Engineer: The target is a DUF4174 domain-containing protein from Sphingobacteriaceae: MKLFHLLIICFSLNVAIYAQNKDNREVILFYPNNKADIASKQLKILSADLAGLSERQIRIIRVVTNSKDFENYSPLKINPNLFTVVLVGKDGGQKFSSNEIITSAKLYDLIDQMPMRKQEMKGKN

The starting nanobody, numbered sequentially, is: QVQLVESGGGLVQAGGSLRLSCAASGFTGSIDTTWWYRQAPGKEREWVAAIVSDDGKAWYADSVKGRFTISRDNAKNTVYLQMNSLKPEDTAVYYCNVWEPGRGGQLKNYWGQGTQVTVSA

Analyst: All structures and binding effects here are computed and would need confirming by experiment.

Engineer: Is putting arginine in place of the nanobody's Trp59 and tryptophan in place of Leu107 expected to enhance or reduce affinity?

Analyst: Expected to reduce it sharply, leaving no reliable pose. In the template, our best design so far, CDR2's Trp59 lies against target Lys77, Ile78, Asn79 and Pro80, while CDR3's Leu107 meets target Tyr18 and Pro75. Arginine may cover that stretch poorly, but either mutation could be responsible.

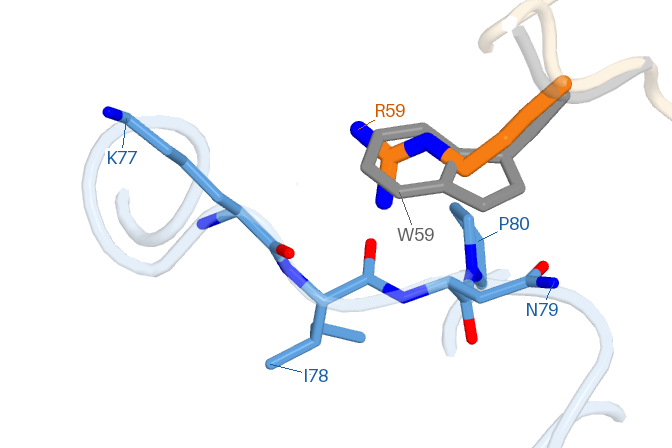
Arginine in place of Trp59 beside target Lys77 to Pro80, with the old side chain gray, the new orange and the target blue. Here and below, any dashes link polar atoms that lie close in one sampled model; only those that persist from model to model count as bonds in the text.

Engineer: Keep, cut or indifferent: glutamine in place of Asp32, leucine in place of Trp59, serine in place of Asn97 and asparagine in place of Gln106?

Analyst: Cut; predicted binding is far worse, with no dependable pose. Asp32 in CDR1 gives up its salt bridge to target Lys77, and leucine offers less surface than Trp59. Those changes probably matter most, since the other positions only graze the target.

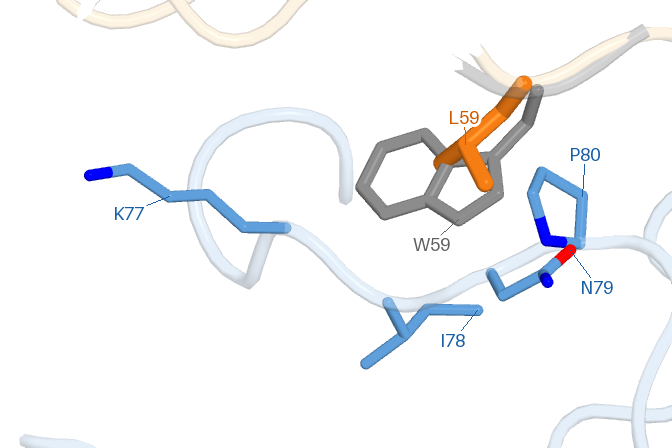
Leucine in place of Trp59, with target Lys77 to Pro80.

Engineer: Stronger or weaker with phenylalanine in place of both Asp32 and Thr33?

Analyst: Much weaker, by prediction, and the pose is uncertain. Both sit by target Lys77, where bulky rings may crowd the site and cannot replace the aspartate's negative charge.

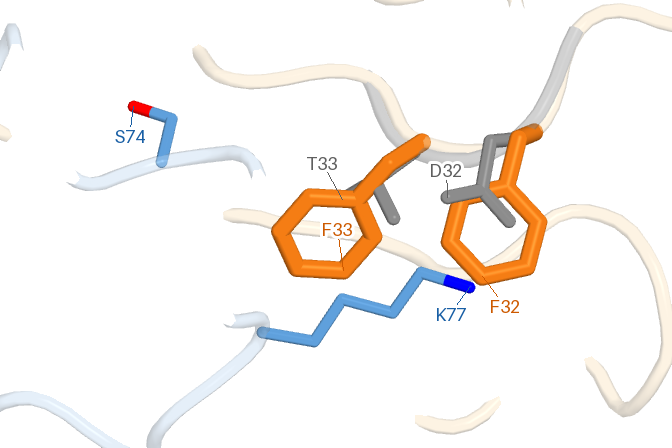
Phenylalanines in place of Asp32 and Thr33, with target Ser74 and Lys77.

Engineer: How's binding affected by phenylalanine in place of Trp59, asparagine in place of Arg103, leucine in place of Gly104 and glutamate in place of Leu107?

Analyst: Very negatively in the prediction, which finds no convincing pose. The ring at 59 shrinks, and a charge replaces the leucine against target Tyr18 and Pro75. Either could hurt, as could losing Gly104's flexibility.

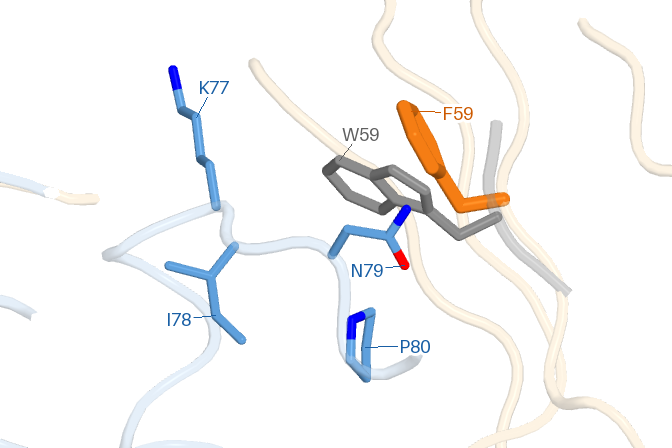
Phenylalanine in place of Trp59, with target Lys77 to Pro80.

Engineer: Is glutamine in place of Arg103, with alanine in place of Gly105, an improvement?

Analyst: No, it's predicted to be on par, so the template stays. Position 103 has no lasting contact either way, and 105 goes from brushing target Tyr18 to brushing Gly92. Thr33 settles against target Lys77 without evident benefit.

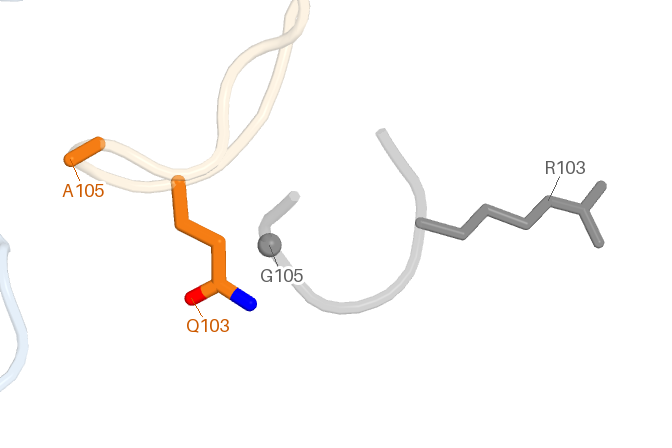
Glutamine in place of Arg103 and alanine in place of Gly105, with no target residue close enough to draw.

Engineer: Would a mutant with glycine in place of Trp35 and of Arg103, and aspartate in place of Asn97 and of Gly104, be preferred?

Analyst: No, the template is predicted to bind far better, and the mutant has no trustworthy pose. CDR1's Trp35 covers target Phe70, Ser74 and Pro80. Glycine probably leaves a hollow there, though the other mutations may contribute.

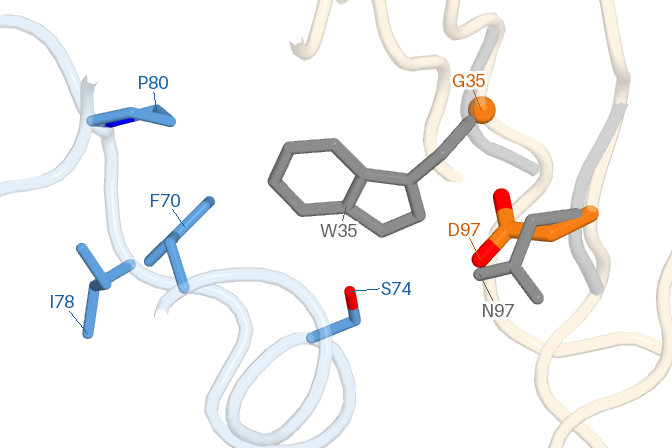
Glycine in place of Trp35 and aspartate in place of Asn97, with target Phe70, Ser74, Ile78 and Pro80.

Engineer: Should leucine in place of Val52, with lysine in place of Asn109, enhance or reduce affinity?

Analyst: It's expected to enhance it, and this becomes the template. Neither old residue holds a contact. In a shifted pose, CDR2's Leu52 rests on target Lys77 and CDR3's Lys109 hydrogen-bonds to target Asn72. Longer reach may help at either position.

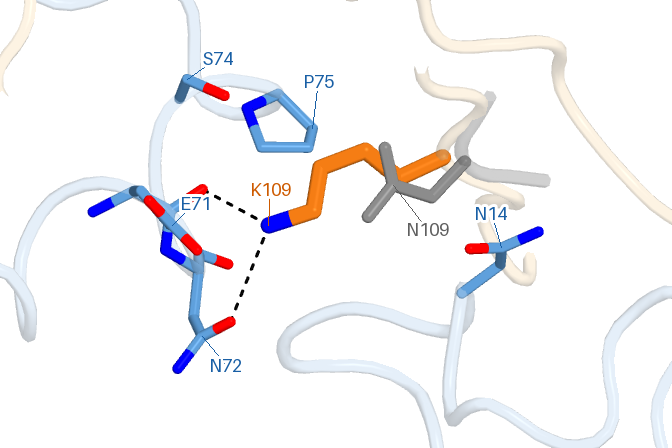
Lysine in place of Asn109, with target Glu71, Asn72 and neighbors.

Engineer: What's your call on threonine in place of Lys57 and tyrosine in place of Leu107?

Analyst: Keep both; predicted binding improves. Position 57 stays clear of the target. Tyr107 retains the leucine's contact with target Pro75, though not Tyr18, and aromatic rings often sit well on proline. The pose moves, Trp35 gains a hydrogen bond to target Ser74, and Arg45 escapes the like charge of target Lys68.

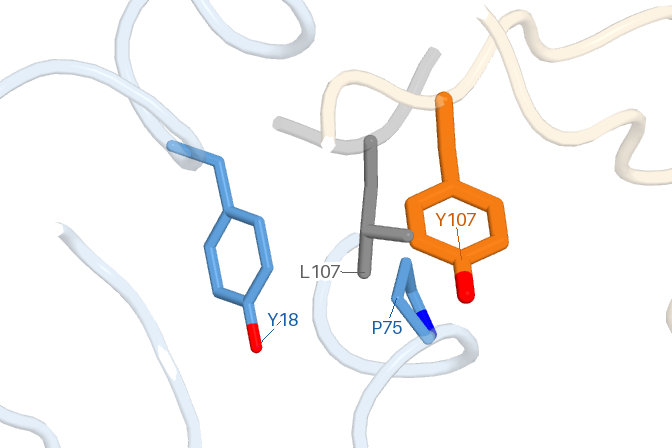
Tyrosine in place of Leu107, with target Tyr18 and Pro75.

Engineer: Stronger or weaker with aspartate in place of Leu52 and phenylalanine in place of Ser53?

Analyst: Far weaker, as modelled. Neither old residue holds a contact in the current template. Asp52 forms a salt bridge with target Lys77, but Phe53 finds no partner and Trp59 loses target Ile78. Disturbed CDR2 packing may outweigh the new charge pair.

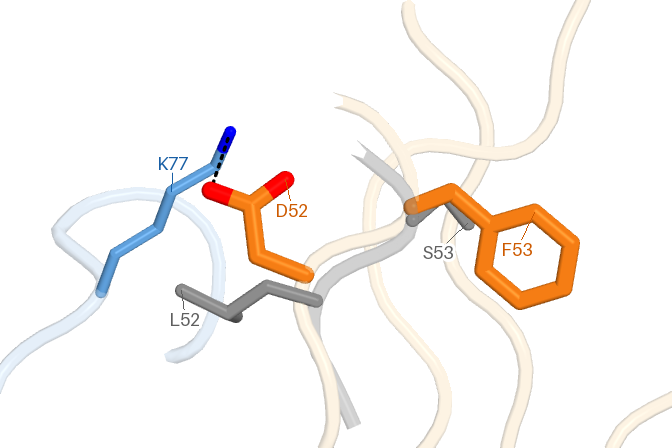
Aspartate in place of Leu52 and phenylalanine in place of Ser53, with target Lys77.

Engineer: How does binding respond to arginine in place of Ser30 and glycine in place of Thr33?

Analyst: Very negatively, by prediction. Position 30 stays out of contact, while glycine loses the threonine's packing on target Lys77. The pose shifts and Trp35's hydrogen bond to target Ser74 goes, perhaps because glycine loosens CDR1.

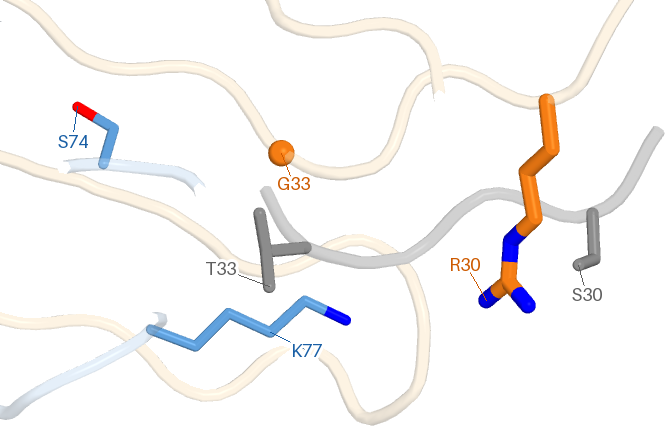
Arginine in place of Ser30 and glycine in place of Thr33, with target Ser74 and Lys77.

Engineer: Do arginine in place of Ser30, valine in place of Leu52, threonine in place of Ala58 and glutamate in place of Pro101 improve on the template?

Analyst: Yes, a predicted improvement, and all carry forward. Val52 picks up packing on target Lys77, while 58 and 101 remain out of contact. Yet Arg30 nears target Lys77 and Arg45 nears target Lys68, both like-charge pairings, so the contacts explain little. Arg30's presence here does point to Gly33 as the previous mutant's problem.

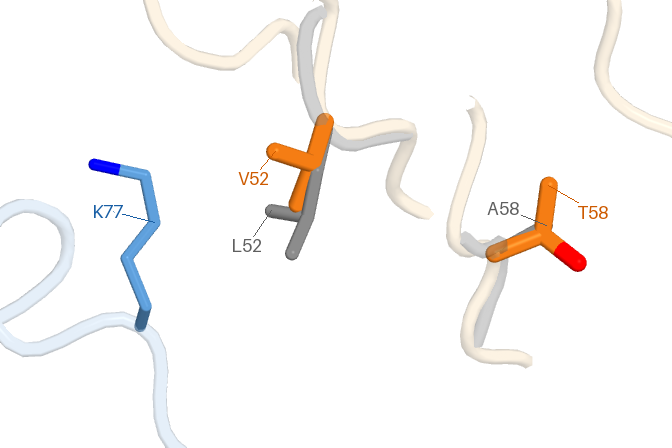
Valine in place of Leu52 and threonine in place of Ala58, with target Lys77.

Engineer: Would leucine in place of Tyr107, with aspartate in place of Lys108, be preferred?

Analyst: No, the template is predicted to bind better. Leucine still meets target Pro75, and 108 touches nothing steadily. The shifted pose adds hydrogen bonds from Glu44 to target Lys68's backbone and from Trp99 to target Ser74, but these may not compensate for the lost ring or altered charge.

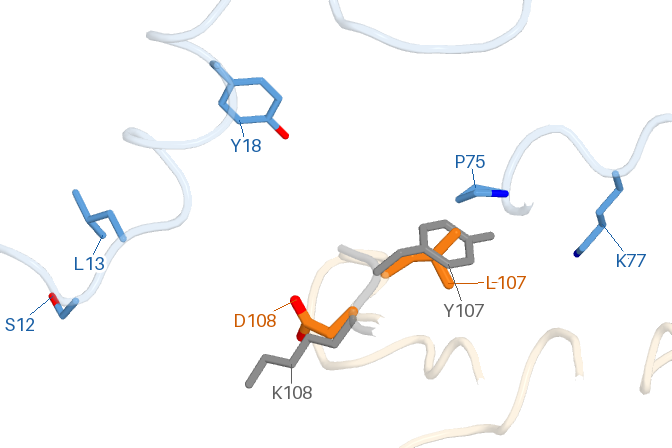
Leucine in place of Tyr107 and aspartate in place of Lys108, with target Pro75 and nearby residues.

Engineer: Is lysine in place of Thr57, with leucine in place of Tyr107, expected to enhance or reduce affinity?

Analyst: Expected to reduce it greatly. Leu107 keeps target Pro75 and Lys57 makes no contact, but the pose moves and Trp35 loses its hydrogen bond to target Ser74. Regaining Glu44's backbone bond and separating Arg45 from target Lys68 don't rescue it. Both Leu107 mutants falling short suggests that tyrosine matters, though it never changes alone.

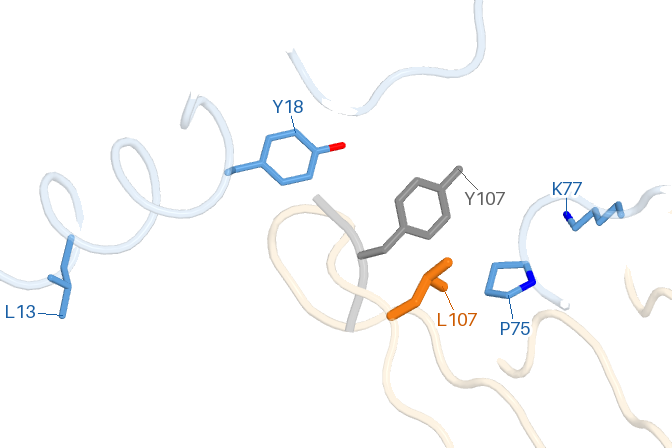
Leucine in place of Tyr107, with target Leu13, Tyr18, Pro75 and Lys77.

Engineer: Keep or cut glutamine in place of both Thr33 and Tyr110?

Analyst: Cut; predicted binding worsens. Thr33 now only skims target Ser74 and Lys77, whereas Gln33 presses on both and hydrogen-bonds to Ser74's backbone. Gln110 newly reaches target Ser12, and in the altered pose Asp54 pairs with target Lys77. These gains leave the decline unexplained.

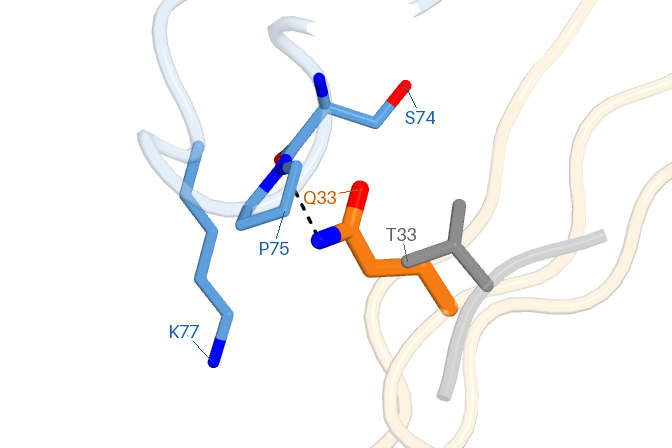
Glutamine in place of Thr33, with target Ser74, Pro75 and Lys77.

Engineer: Stronger or weaker with arginine in place of Gly105 and tryptophan in place of Lys108?

Analyst: Neither; predicted binding is about equal, so the template stands. Both positions start out of contact, and 108 stays so. Arg105 forms a salt bridge with target Asp91, perhaps too exposed to water to add much.

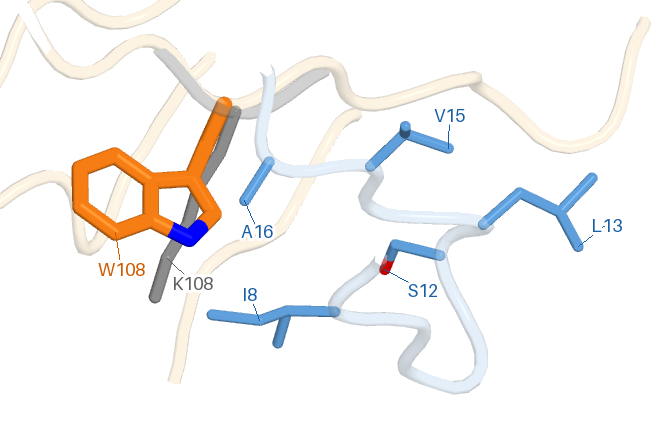
Tryptophan in place of Lys108, with target Ile8, Ser12, Leu13, Val15 and Ala16.

Engineer: How's binding affected by serine in place of Asp32, tyrosine in place of Glu100, tryptophan in place of Tyr107 and asparagine in place of Tyr110?

Analyst: The predicted effect is strongly negative. Trp107 still lies on target Pro75, and 100 and 110 stay out of contact. Ser32 cannot keep the salt bridge to target Lys77, a plausible cost even though Asp54 takes up that lysine as the pose shifts.

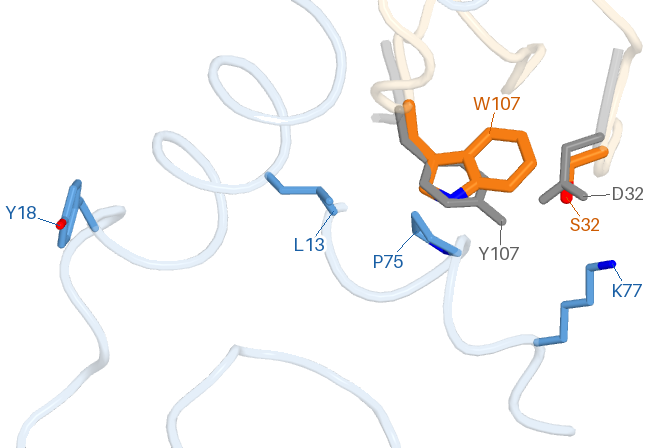
Tryptophan in place of Tyr107 and serine in place of Asp32, with target Pro75, Lys77 and nearby residues.

Engineer: Is phenylalanine in place of both Asp32 and Gly105 an improvement?

Analyst: No, it's a predicted step backward. Phe32 trades the salt bridge for contact with target Pro75, and Phe105 reaches target Asp91, Gly92 and Gly93. In the new pose, Asp55 pairs with target Lys77 and Tyr37 takes over Trp35's hydrogen bond to target Ser74. These substitutes seem unequal to the originals.

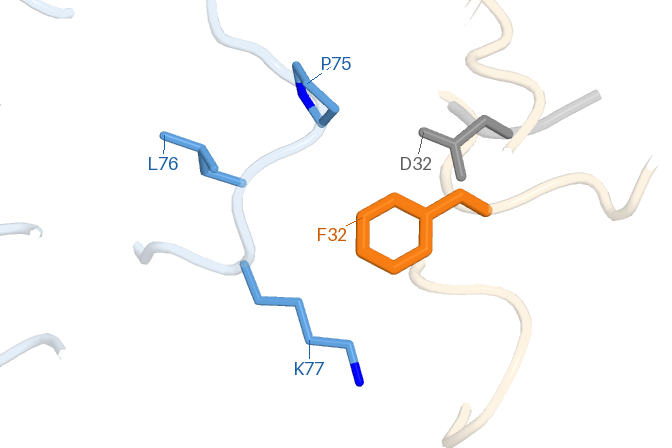
Phenylalanine in place of Asp32, with target Pro75, Leu76 and Lys77.

Engineer: Which design is best overall, and what does this target want?

Analyst: The template with Arg30, Thr57, Thr58, Glu101, Tyr107 and Lys109 is predicted to bind far better than the start, with a confidently modelled interface: QVQLVESGGGLVQAGGSLRLSCAASGFTGRIDTTWWYRQAPGKEREWVAAIVSDDGTTWYADSVKGRFTISRDNAKNTVYLQMNSLKPEDTAVYYCNVWEEGRGGQYKKYWGQGTQVTVSA

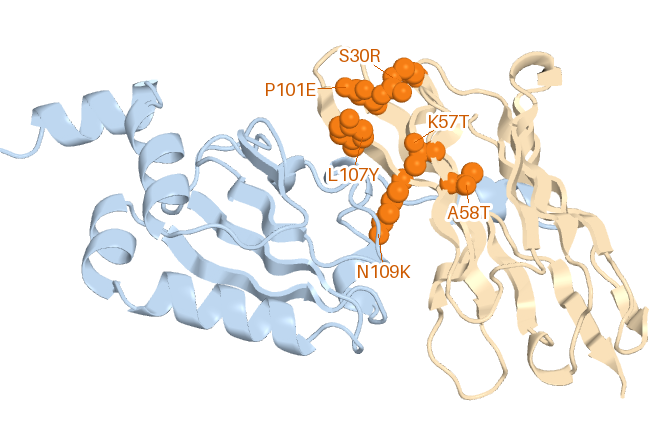
The final complex, target pale blue and nanobody pale orange, with side chains that differ from the start as orange spheres.

Analyst: The predictions favor broad aromatic cover of the target's stretch from Phe70 to Asn81: nanobody Trp35 on Phe70, Ser74 and Pro80, Trp59 along Lys77 to Pro80, Trp47 on Pro80 and Asn81, and Trp99 and Tyr107 on Pro75. Framework Tyr37 and Trp111 flank target Glu71.

They also favor specific polar partners: acidic Asp32 for target Lys77, with compact Val52 alongside, basic Arg45 for target Glu71, and hydrogen bonds from Trp35, Lys109 and Tyr60's backbone to target Ser74, Asn72 and Asn81, respectively.

They argue against replacing Asp32, Thr33, Trp35, Trp59 or Tyr107, although every mutant combines mutations, so individual roles are inferred. Extra salt bridges or peripheral packing are no guarantee of better predicted binding, especially when the central contacts are disturbed.